Scientist: The target is a ribosomal subunit interface protein from Bacteroidota: MEIGIHAVGFSMAGNLRDFVEAKVSKLVRFDDDIESADVYLKLGNDQEERKVAEVKLQLRGDVLFAEKPGASFEEATDEAVEAVRRQLMKRKGKQRD

The starting binder is a nanobody, numbered sequentially along its chain: QVQLVESGGGLVQAGGSLRLSCAASGFTLSDGAMAWYRQAPGKEREWVAAIILAIDRTRYADSVKGRFTISRDNAKNTVYLQMNSLKPEDTAVYYCNVLDLGGWVGSKHYWGQGTQVTVSA

Co-folded model of the target and the binder:
Amino acid sequence: MEIGIHAVGFSMAGNLRDFVEAKVSKLVRFDDDIESADVYLKLGNDQEERKVAEVKLQLRGDVLFAEKPGASFEEATDEAVEAVRRQLMKRKGKQRD
Amino acid sequence: QVQLVESGGGLVQAGGSLRLSCAASGFTLSDGAMAWYRQAPGKEREWVAAIILAIDRTRYADSVKGRFTISRDNAKNTVYLQMNSLKPEDTAVYYCNVLDLGGWVGSKHYWGQGTQVTVSA
């Protein structure tokens, strides 16, 4: 199990890394099929400087992905994690009988 | 209600050691993170070390790496900071922080009142 957290174009504060890592690790423990998770934190390129979080989950034979903006990286991470969590729930509900 | 009580601070000579404790109530050490921060007079509060509870991963600020160790005791709902080879620059009020994830969206930080660590030359 591997969790990677990547700040694109900025230095990540320790408290932000704690938040993102804690959120992703909770998600990873939710589903044993997750083999790895990567989070990319990016600054938006518009005047509002929106923060963007991208969450990518590698499963056995599948990849789940979401990218969400937010007023903060914490908010963007929450939105992206929730989006991939919904995909995980949908995938589980489609499990073979 | 989450409550945090720090202890173990004090006065110590350079090169000495202290062990800080942070006892938590109203929070179970399963998800989220626990961290130590410090604030020296006239400076901003500084992240020092953290443990990510779900995966038991620890991280340290460069200034303390190799000298400080964060650990936990789940039975006592307590996190520790073992501080070795202390320097005068480590003098600060040390704060325990809990990041409580609660559910899947949102989070809440809880802070203790702090414990003073003073390292004399």
């Amino acid at each position: 199990m591997e969790i990677g957290i990547h700040a694109v174009g900025f230095s990540m504060a320790g408290n932000l890394r704690d938040f993102v890592e804690a959120k992703v690790s909770k998600l990873v423990r939710f589903d044993d099929d997750i083999e790895s998770a990567d989070v990319y934190l990016k600054l938006g390129n518009d005047q509002e400087e929106r923060k963007v979080a991208e969450v990518k989950l590698q499963l056995r034979g599948d990849v789940l992905f979401a990218e969400k903006p937010g007023a903060s990286f914490e908010e963007a991470t929450d939105e992206a994690v929730e989006a991939v969590r919904r995909q995980l729930m949908k995938r589980k509900g489609k499990q073979r009988d | 209600q989450v409550q945090l009580v720090e202890s173990g601070g004090g006065l110590v000579q350079a090169g000495g050691s202290l062990r800080l404790s942070c006892a938590a109530s109203g929070f179970t050490l399963s998800d989220g993170a626990m961290a130590w921060y410090r604030q020296a007079p006239g400076k901003e509060r500084e992240w020092v070390a953290a443990i990510i509870l779900a995966i038991d991963r620890t991280r340290y600020a460069d200034s303390v790496k190799g000298r400080f160790t964060i650990s936990r005791d789940n039975a006592k709902n307590t996190v520790y900071l073992q501080m070795n080879s202390l320097k005068p620059e480590d003098t600060a009020v040390y704060y325990c922080n809990v990041l409580d994830l609660g559910g899947w969206v949102g989070s809440k930080h809880y802070w203790g009142q702090g414990t003073q660590v003073t390292v004399s030359a």

Where does it sit?

Colleague: Mainly along the target's helix from Gly14 to Arg29, with CDR3 reaching Asp78 and Arg85 on another helix. The structures here are computed models, and every binding outcome is a prediction drawn from them. Each design adds binder mutations to the template, meaning the best design so far.

Scientist: Would ordering glycine 32 to aspartate with alanine 54 to tyrosine give me a better binder?

Colleague: No, a far worse one is predicted, with no reliable docking. The binder's Gly32 grazes the target's Ala22, and its Ala54 rests against the target's Ser25 and Arg29. Either larger side chain might crowd the helix.

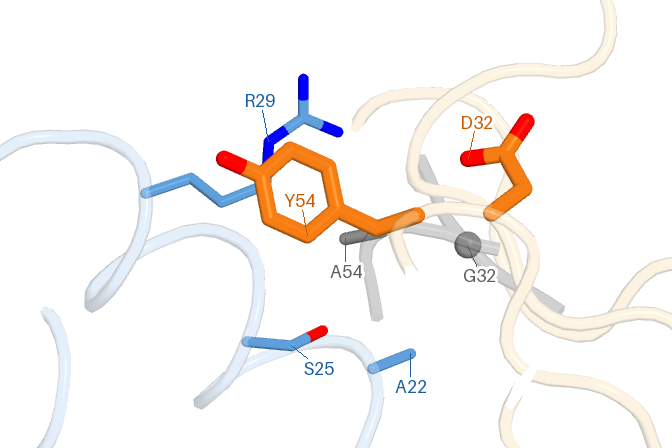
Alanine 54 to tyrosine and glycine 32 to aspartate, overlaid on the earlier pose near the target's Ala22, Ser25 and Arg29, with old side chains gray, new ones orange and target residues blue. Here and below, any dashes link polar atoms that lie close in one sampled model; the discussion ignores those that don't recur across predictions.

Scientist: Could alanine 33 to serine with arginine 59 to lysine tighten the hold?

Colleague: No, the predicted hold is far looser. Binder position 33 still only brushes the target's Asp18. Lys59 keeps the salt bridge to Asp18 and adds one to the target's Glu21, but loses arginine's hydrogen bond to the target's Gly14 backbone. That hardly explains so large a drop.

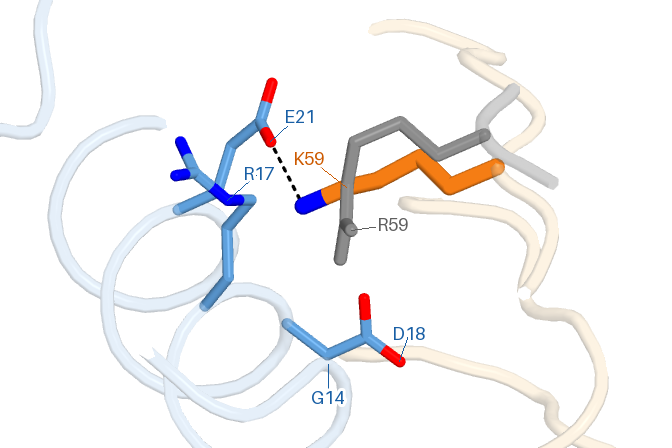
Arginine 59 to lysine, with the target's Gly14, Arg17, Asp18 and Glu21.

Scientist: I wonder whether isoleucine 52 to glutamate with glycine 106 to arginine weakens binding.

Colleague: Yes, it is predicted to be far weaker, without a credible pose. The binder's Ile52 lies against the target's Asp18, Glu21 and Ala22, where another acid may be repelled. Its Gly106 makes backbone hydrogen bonds to the target's Lys23 and Asp78, which arginine could disturb.

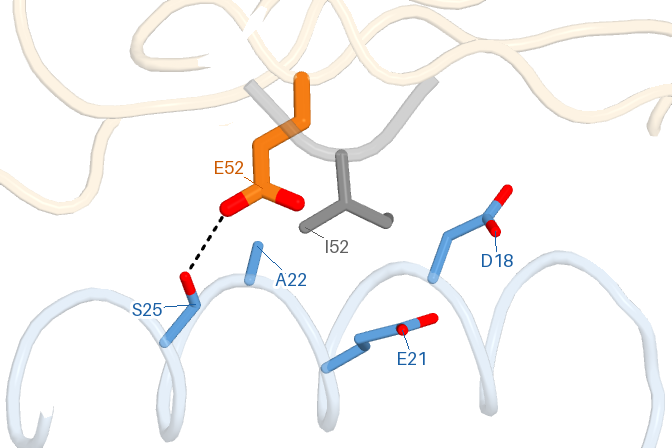
Isoleucine 52 to glutamate, with the target's Asp18, Glu21, Ala22 and Ser25.

Scientist: Judge glycine 103 to isoleucine with tryptophan 104 to valine: does binding drop?

Colleague: Yes, predicted binding drops. Binder position 103 loses its backbone hydrogen bond to the target's Lys26. Val104 keeps one to the target's Lys23, but trades tryptophan's broad packing against Lys26, Leu27, Phe30 and Arg85 for contact with Glu82. Valine is probably too small for that surface.

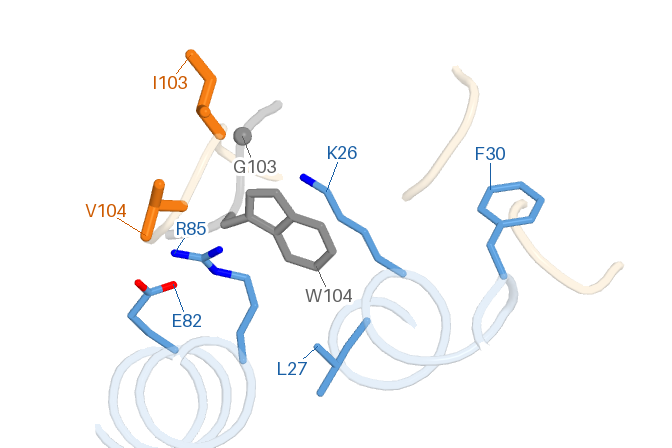
Tryptophan 104 to valine and glycine 103 to isoleucine, with the target's Lys26, Leu27, Phe30, Glu82 and Arg85.

Scientist: Say whether this hurts or helps: aspartate 31 to glutamate, alanine 35 to histidine, glycine 103 to tyrosine and tryptophan 104 to tyrosine.

Colleague: It hurts badly in the prediction, and no convincing complex forms. The binder's Asp31 salt bridge to the target's Lys26 and its Trp104 packing are both at stake, so no single mutation can be blamed.

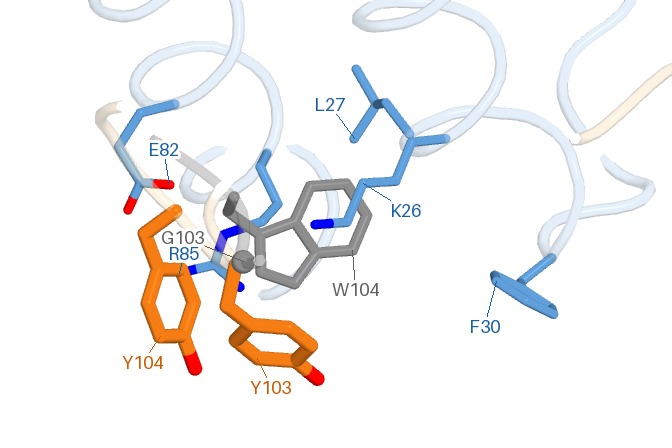
Tryptophan 104 and glycine 103 each to tyrosine, with the target's Lys26, Leu27, Phe30, Glu82 and Arg85.

Scientist: What's the verdict on aspartate 31 to arginine, alanine 35 to tyrosine, arginine 57 to glutamine and glycine 103 to serine?

Colleague: Very unfavourable, with far weaker predicted binding and an uncertain pose. The mutations remove the charges that pair the binder's Asp31 and Arg57 with the target's Lys26 and Glu21. A ring at 35 may also crowd the target's Asp18.

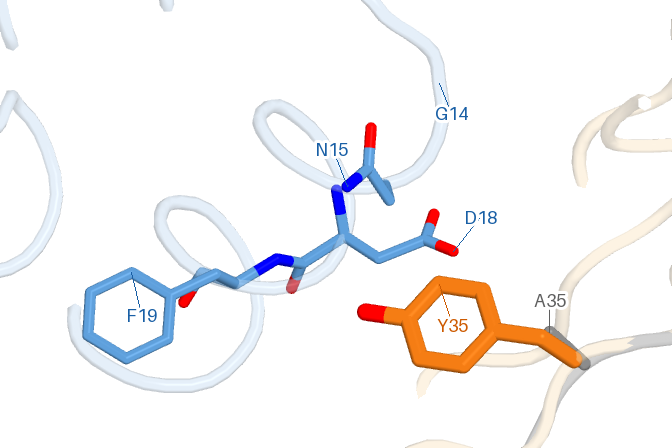
Alanine 35 to tyrosine, overlaid on the earlier pose near the target's Gly14, Asn15, Asp18 and Phe19.

Scientist: Would serine 30 to aspartate with valine 105 to arginine give me a better binder?

Colleague: Yes, a better one is predicted, and it becomes the template. The binder's Val105 lay against the target's Asp78, while Arg105 forms a salt bridge with neighbouring Glu79, plausibly suiting this acidic patch. Asp30 keeps the backbone hydrogen bond to the target's Arg29. The binder's Ile55 and Arg57 also reach the target's Ile3, so credit may be shared.

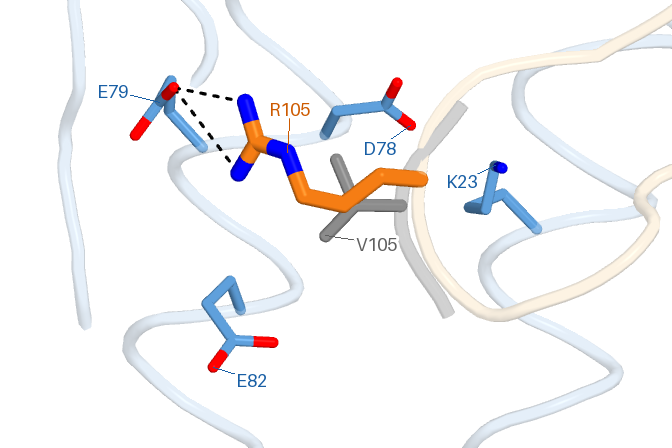
Valine 105 to arginine, with the target's Lys23, Asp78, Glu79 and Glu82.

Scientist: Could alanine 54 to arginine with arginine 59 to histidine tighten the hold?

Colleague: Yes, the modelled hold is tighter, so both mutations join the template. The binder's His59 gives up salt bridges to the target's Asp18 and Glu21 and the bond to Gly14, but hydrogen-bonds to Glu21. It still lies against the target's Arg17, perhaps with less repulsion. Arg54 keeps contact with the target's Ser25, though it puts a positive charge near Arg29, and the binder's Asp30 loses its bond there.

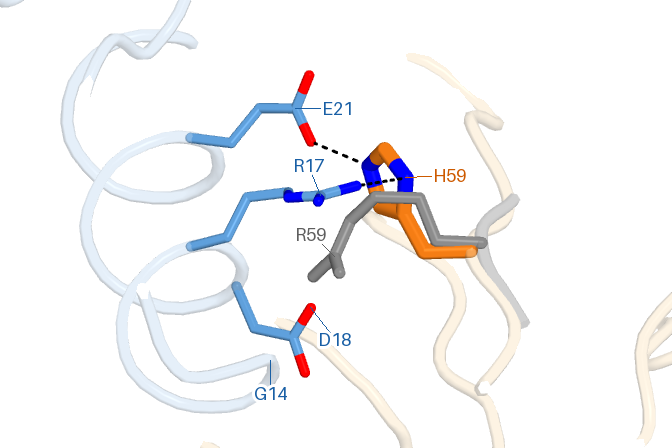
Arginine 59 to histidine, with the target's Gly14, Arg17, Asp18 and Glu21.

Scientist: Can you tell me whether isoleucine 52 to leucine with serine 107 to threonine makes a weaker binder?

Colleague: Yes, far weaker by prediction. Both residues keep their target partners: Asp18, Glu21 and Ala22 for 52, and Phe19 for 107. The binder's Leu101 loses contact with Phe19, but that explains little. Exact shape may matter here.

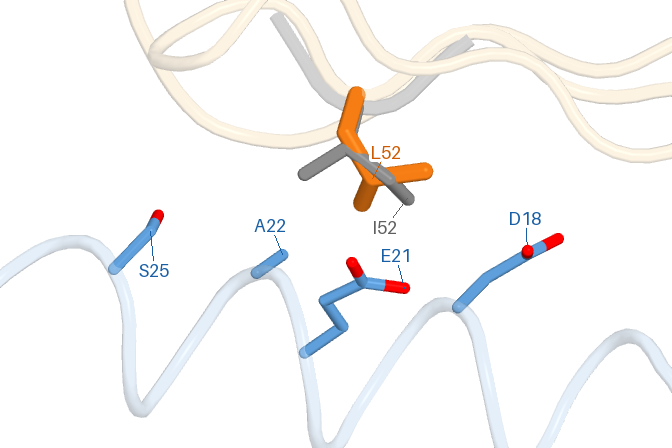
Isoleucine 52 to leucine, with the target's Asp18, Glu21, Ala22 and Ser25.

Scientist: Judge leucine 99 to methionine, leucine 101 to glutamine, glycine 102 to serine and glycine 103 to asparagine: does binding drop?

Colleague: No, predicted binding climbs, making this the template. The binder's Met99 adds the target's Asp18 to its contact with Phe19. Leu101 only packed against the helix, whereas Gln101 also hydrogen-bonds to the target's backbone at Phe19 and Lys23. The backbones of binder residues 101 to 103, lately loose, all bond to the target's Lys26, although the binder's Asp31 loses its salt bridge there. This polar network may explain the gain.

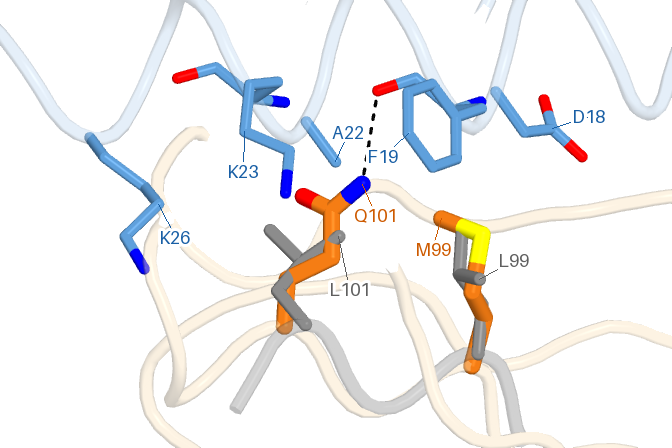
Leucine 101 to glutamine and leucine 99 to methionine, with the target's Asp18, Phe19, Ala22, Lys23 and Lys26.

Scientist: Does it hurt or help to change glycine 32 to leucine, isoleucine 52 to phenylalanine, arginine 54 to methionine and serine 107 to arginine?

Colleague: It hurts greatly in the model, which finds no dependable placement. Binder positions 32, 52 and 107 all grow beside the target's Ala22 or Phe19, so crowding is plausible.

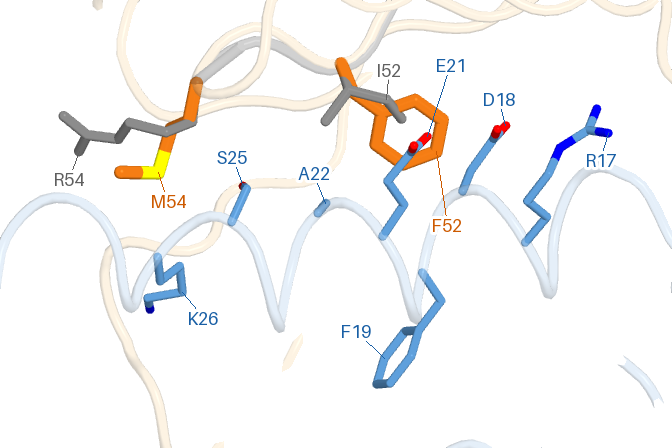
Isoleucine 52 to phenylalanine and arginine 54 to methionine, overlaid on the earlier pose along the target's helix from Arg17 to Lys26.

Scientist: What's the verdict on histidine 59 to tyrosine with serine 107 to isoleucine?

Colleague: Unfavourable: predicted binding is far weaker and the pose unresolved. Tyrosine may not reproduce histidine's bond to the target's Glu21, and isoleucine may be too bulky against the target's Phe19.

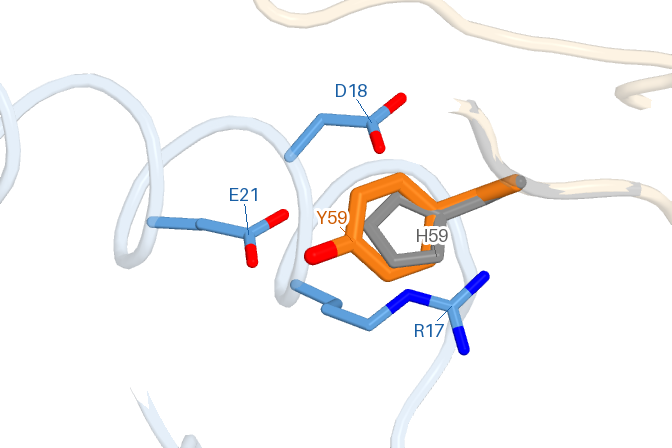
Histidine 59 to tyrosine, overlaid on the earlier pose near the target's Arg17, Asp18 and Glu21.

Scientist: Would I get a better binder from aspartate 31 to tyrosine, alanine 50 to glycine, arginine 57 to threonine and glycine 106 to alanine?

Colleague: No, expect a far worse one. The binder's Asp31 now has a salt bridge to the target's Arg29, which tyrosine replaces with a hydrogen bond. Thr57 loses the salt bridge to the target's Glu21 and the bond to Ile3. Ala106 loses both backbone bonds, to the target's Lys23 and Asp78. Position 50 still just skims the target's Asp18.

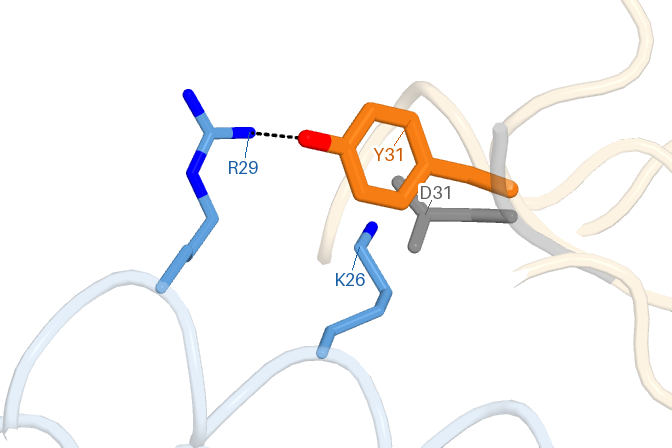
Aspartate 31 to tyrosine, with the target's Lys26 and Arg29.

Scientist: Could arginine 54 to histidine with isoleucine 55 to threonine tighten the hold?

Colleague: No, the computed hold is looser. The binder's His54 eases the charge conflict with the target's Arg29 and adds contact with Val28, but the smaller Thr55 scarcely reaches the target's Glu21 and Ser25. The binder's Arg57, Ser102 and Asn103 also lose hydrogen bonds.

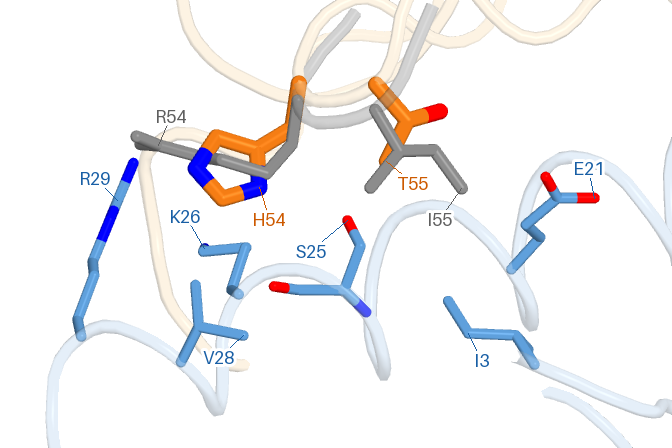
Arginine 54 to histidine and isoleucine 55 to threonine, with the target's Ile3, Glu21, Ser25, Lys26, Val28 and Arg29.

Scientist: I wonder whether arginine 57 to lysine with serine 107 to lysine weakens binding.

Colleague: Yes, predicted binding is far weaker, with no trustworthy pose. Lys57 keeps the charge but may not bridge the target's Glu21 and Ile3 as arginine does. Lys107 again puts more bulk beside the target's Phe19.

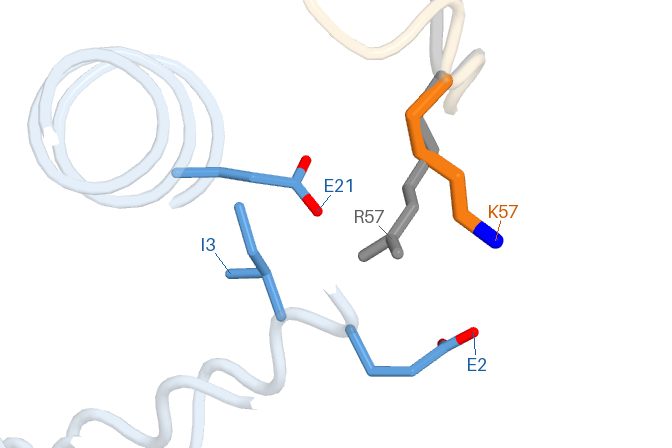
Arginine 57 to lysine, overlaid on the earlier pose near the target's Glu2, Ile3 and Glu21.

Scientist: Judge histidine 59 to arginine with tryptophan 104 to phenylalanine: does binding drop?

Colleague: Yes, it drops in the prediction. The binder's Arg59 regains its bonds to the target's Gly14 and Asp18, along with the like charge beside Arg17, and loses histidine's bond to Glu21. Phe104 keeps much of tryptophan's packing but exchanges the target's Leu27 for Glu82, perhaps a poorer partner for a nonpolar ring.

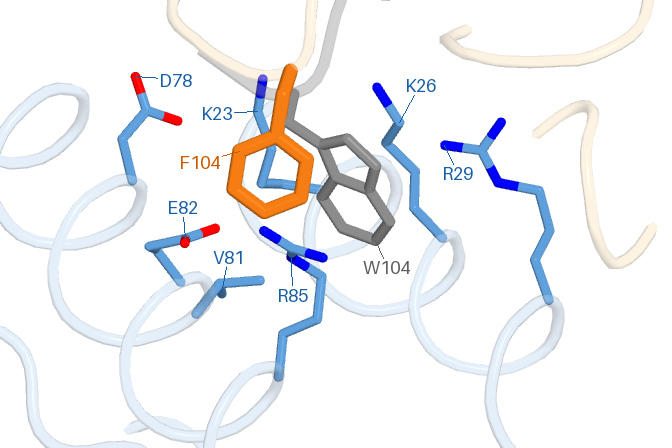
Tryptophan 104 to phenylalanine, with target residues including Lys26, Val81, Glu82 and Arg85.

Scientist: Say whether this hurts or helps: aspartate 31 to tryptophan, arginines 54 and 57 each to leucine, and arginine 105 to tryptophan.

Colleague: It hurts, by prediction. All four new side chains touch the target, but binder positions 31, 57 and 105 lose their salt bridges to the target's Arg29, Glu21 and Glu79. Nonpolar packing seems a poor substitute on this charged surface.

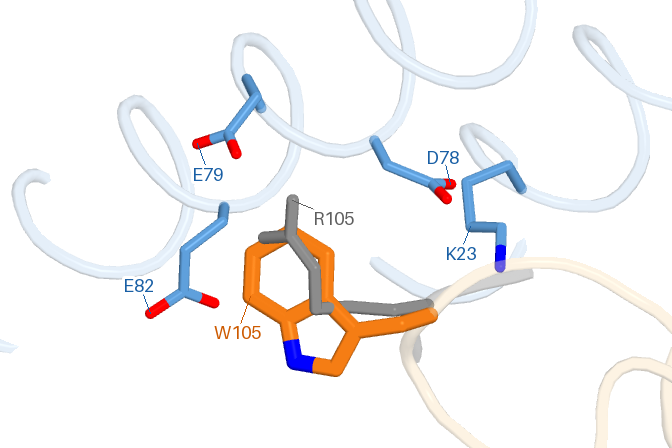
Arginine 105 to tryptophan, with the target's Lys23, Asp78, Glu79 and Glu82.

Scientist: What's the verdict on arginine 54 to serine with glycine 106 to serine?

Colleague: Unfavourable, with far weaker modelled binding. The binder's Ser54 gains a hydrogen bond to the target's Ser25 and sheds the like charge near Arg29. But Ser106, like alanine before it, loses the backbone bonds to the target's Lys23 and Asp78, suggesting this spot has no room for a side chain.

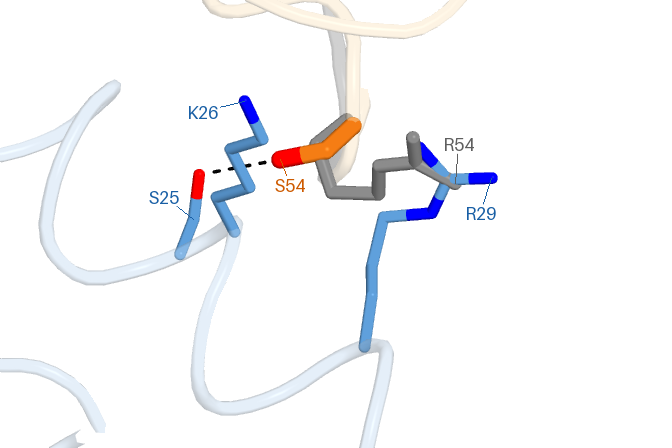
Arginine 54 to serine, with the target's Ser25, Lys26 and Arg29.

Scientist: Would ordering isoleucine 52 to methionine with serine 102 to glycine give me a better binder?

Colleague: No, a far worse one is predicted, docked differently. The binder's Met52 leaves the helix for the target's Glu54 and Phe65. Gly102 loses the bond to the target's Lys26 and only grazes Lys68 and Arg86.

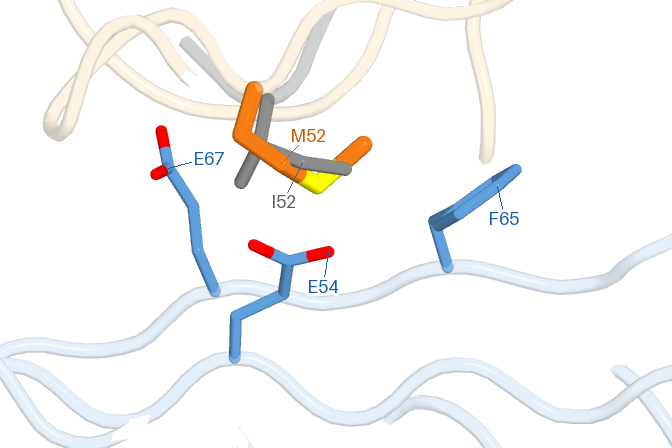
Isoleucine 52 to methionine, with the old binder overlaid on the new pose near the target's Glu54, Phe65 and Glu67.

Scientist: Which design is best overall?

Colleague: The template carrying Asp30, Arg54, His59, Met99, Gln101, Ser102, Asn103 and Arg105. It is predicted to bind far better than the start, with a confidently modelled interface. Its sequence is: QVQLVESGGGLVQAGGSLRLSCAASGFTLDDGAMAWYRQAPGKEREWVAAIILRIDRTHYADSVKGRFTISRDNAKNTVYLQMNSLKPEDTAVYYCNVMDQSNWRGSKHYWGQGTQVTVSA

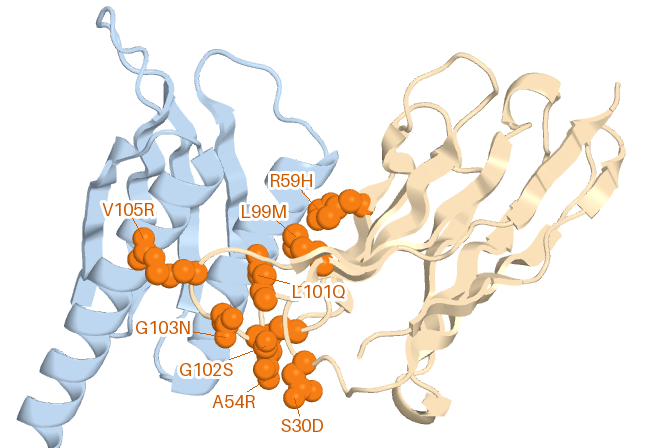
The whole final complex, target pale blue and binder pale orange, with side chains that differ from the start as orange spheres.

Scientist: So what does this target want from a binder?

Colleague: Since mutations always come in groups, each preference is an inference. The predictions favour complementary charges: the binder's Asp31 near the target's Lys26 and Arg29, Arg57 at Glu21, and Arg105 at Glu79. Beside the target's Arg17, they lean towards histidine at binder position 59.

For packing, they favour isoleucine at binder positions 52 and 55, methionine at 99, and tryptophan at 104 against the target's Leu27 and Val81. Framework Trp47, unchanged throughout, bonds to the target's Asp18. The binder's Gln101, Ser102, Asn103 and Gly106 supply hydrogen bonds around the target's Lys23 and Lys26.

They argue against enlarging the binder's Gly32, Ala35, Gly106 or Ser107, replacing its Ile52 even with leucine, or trading its salt bridges for nonpolar bulk.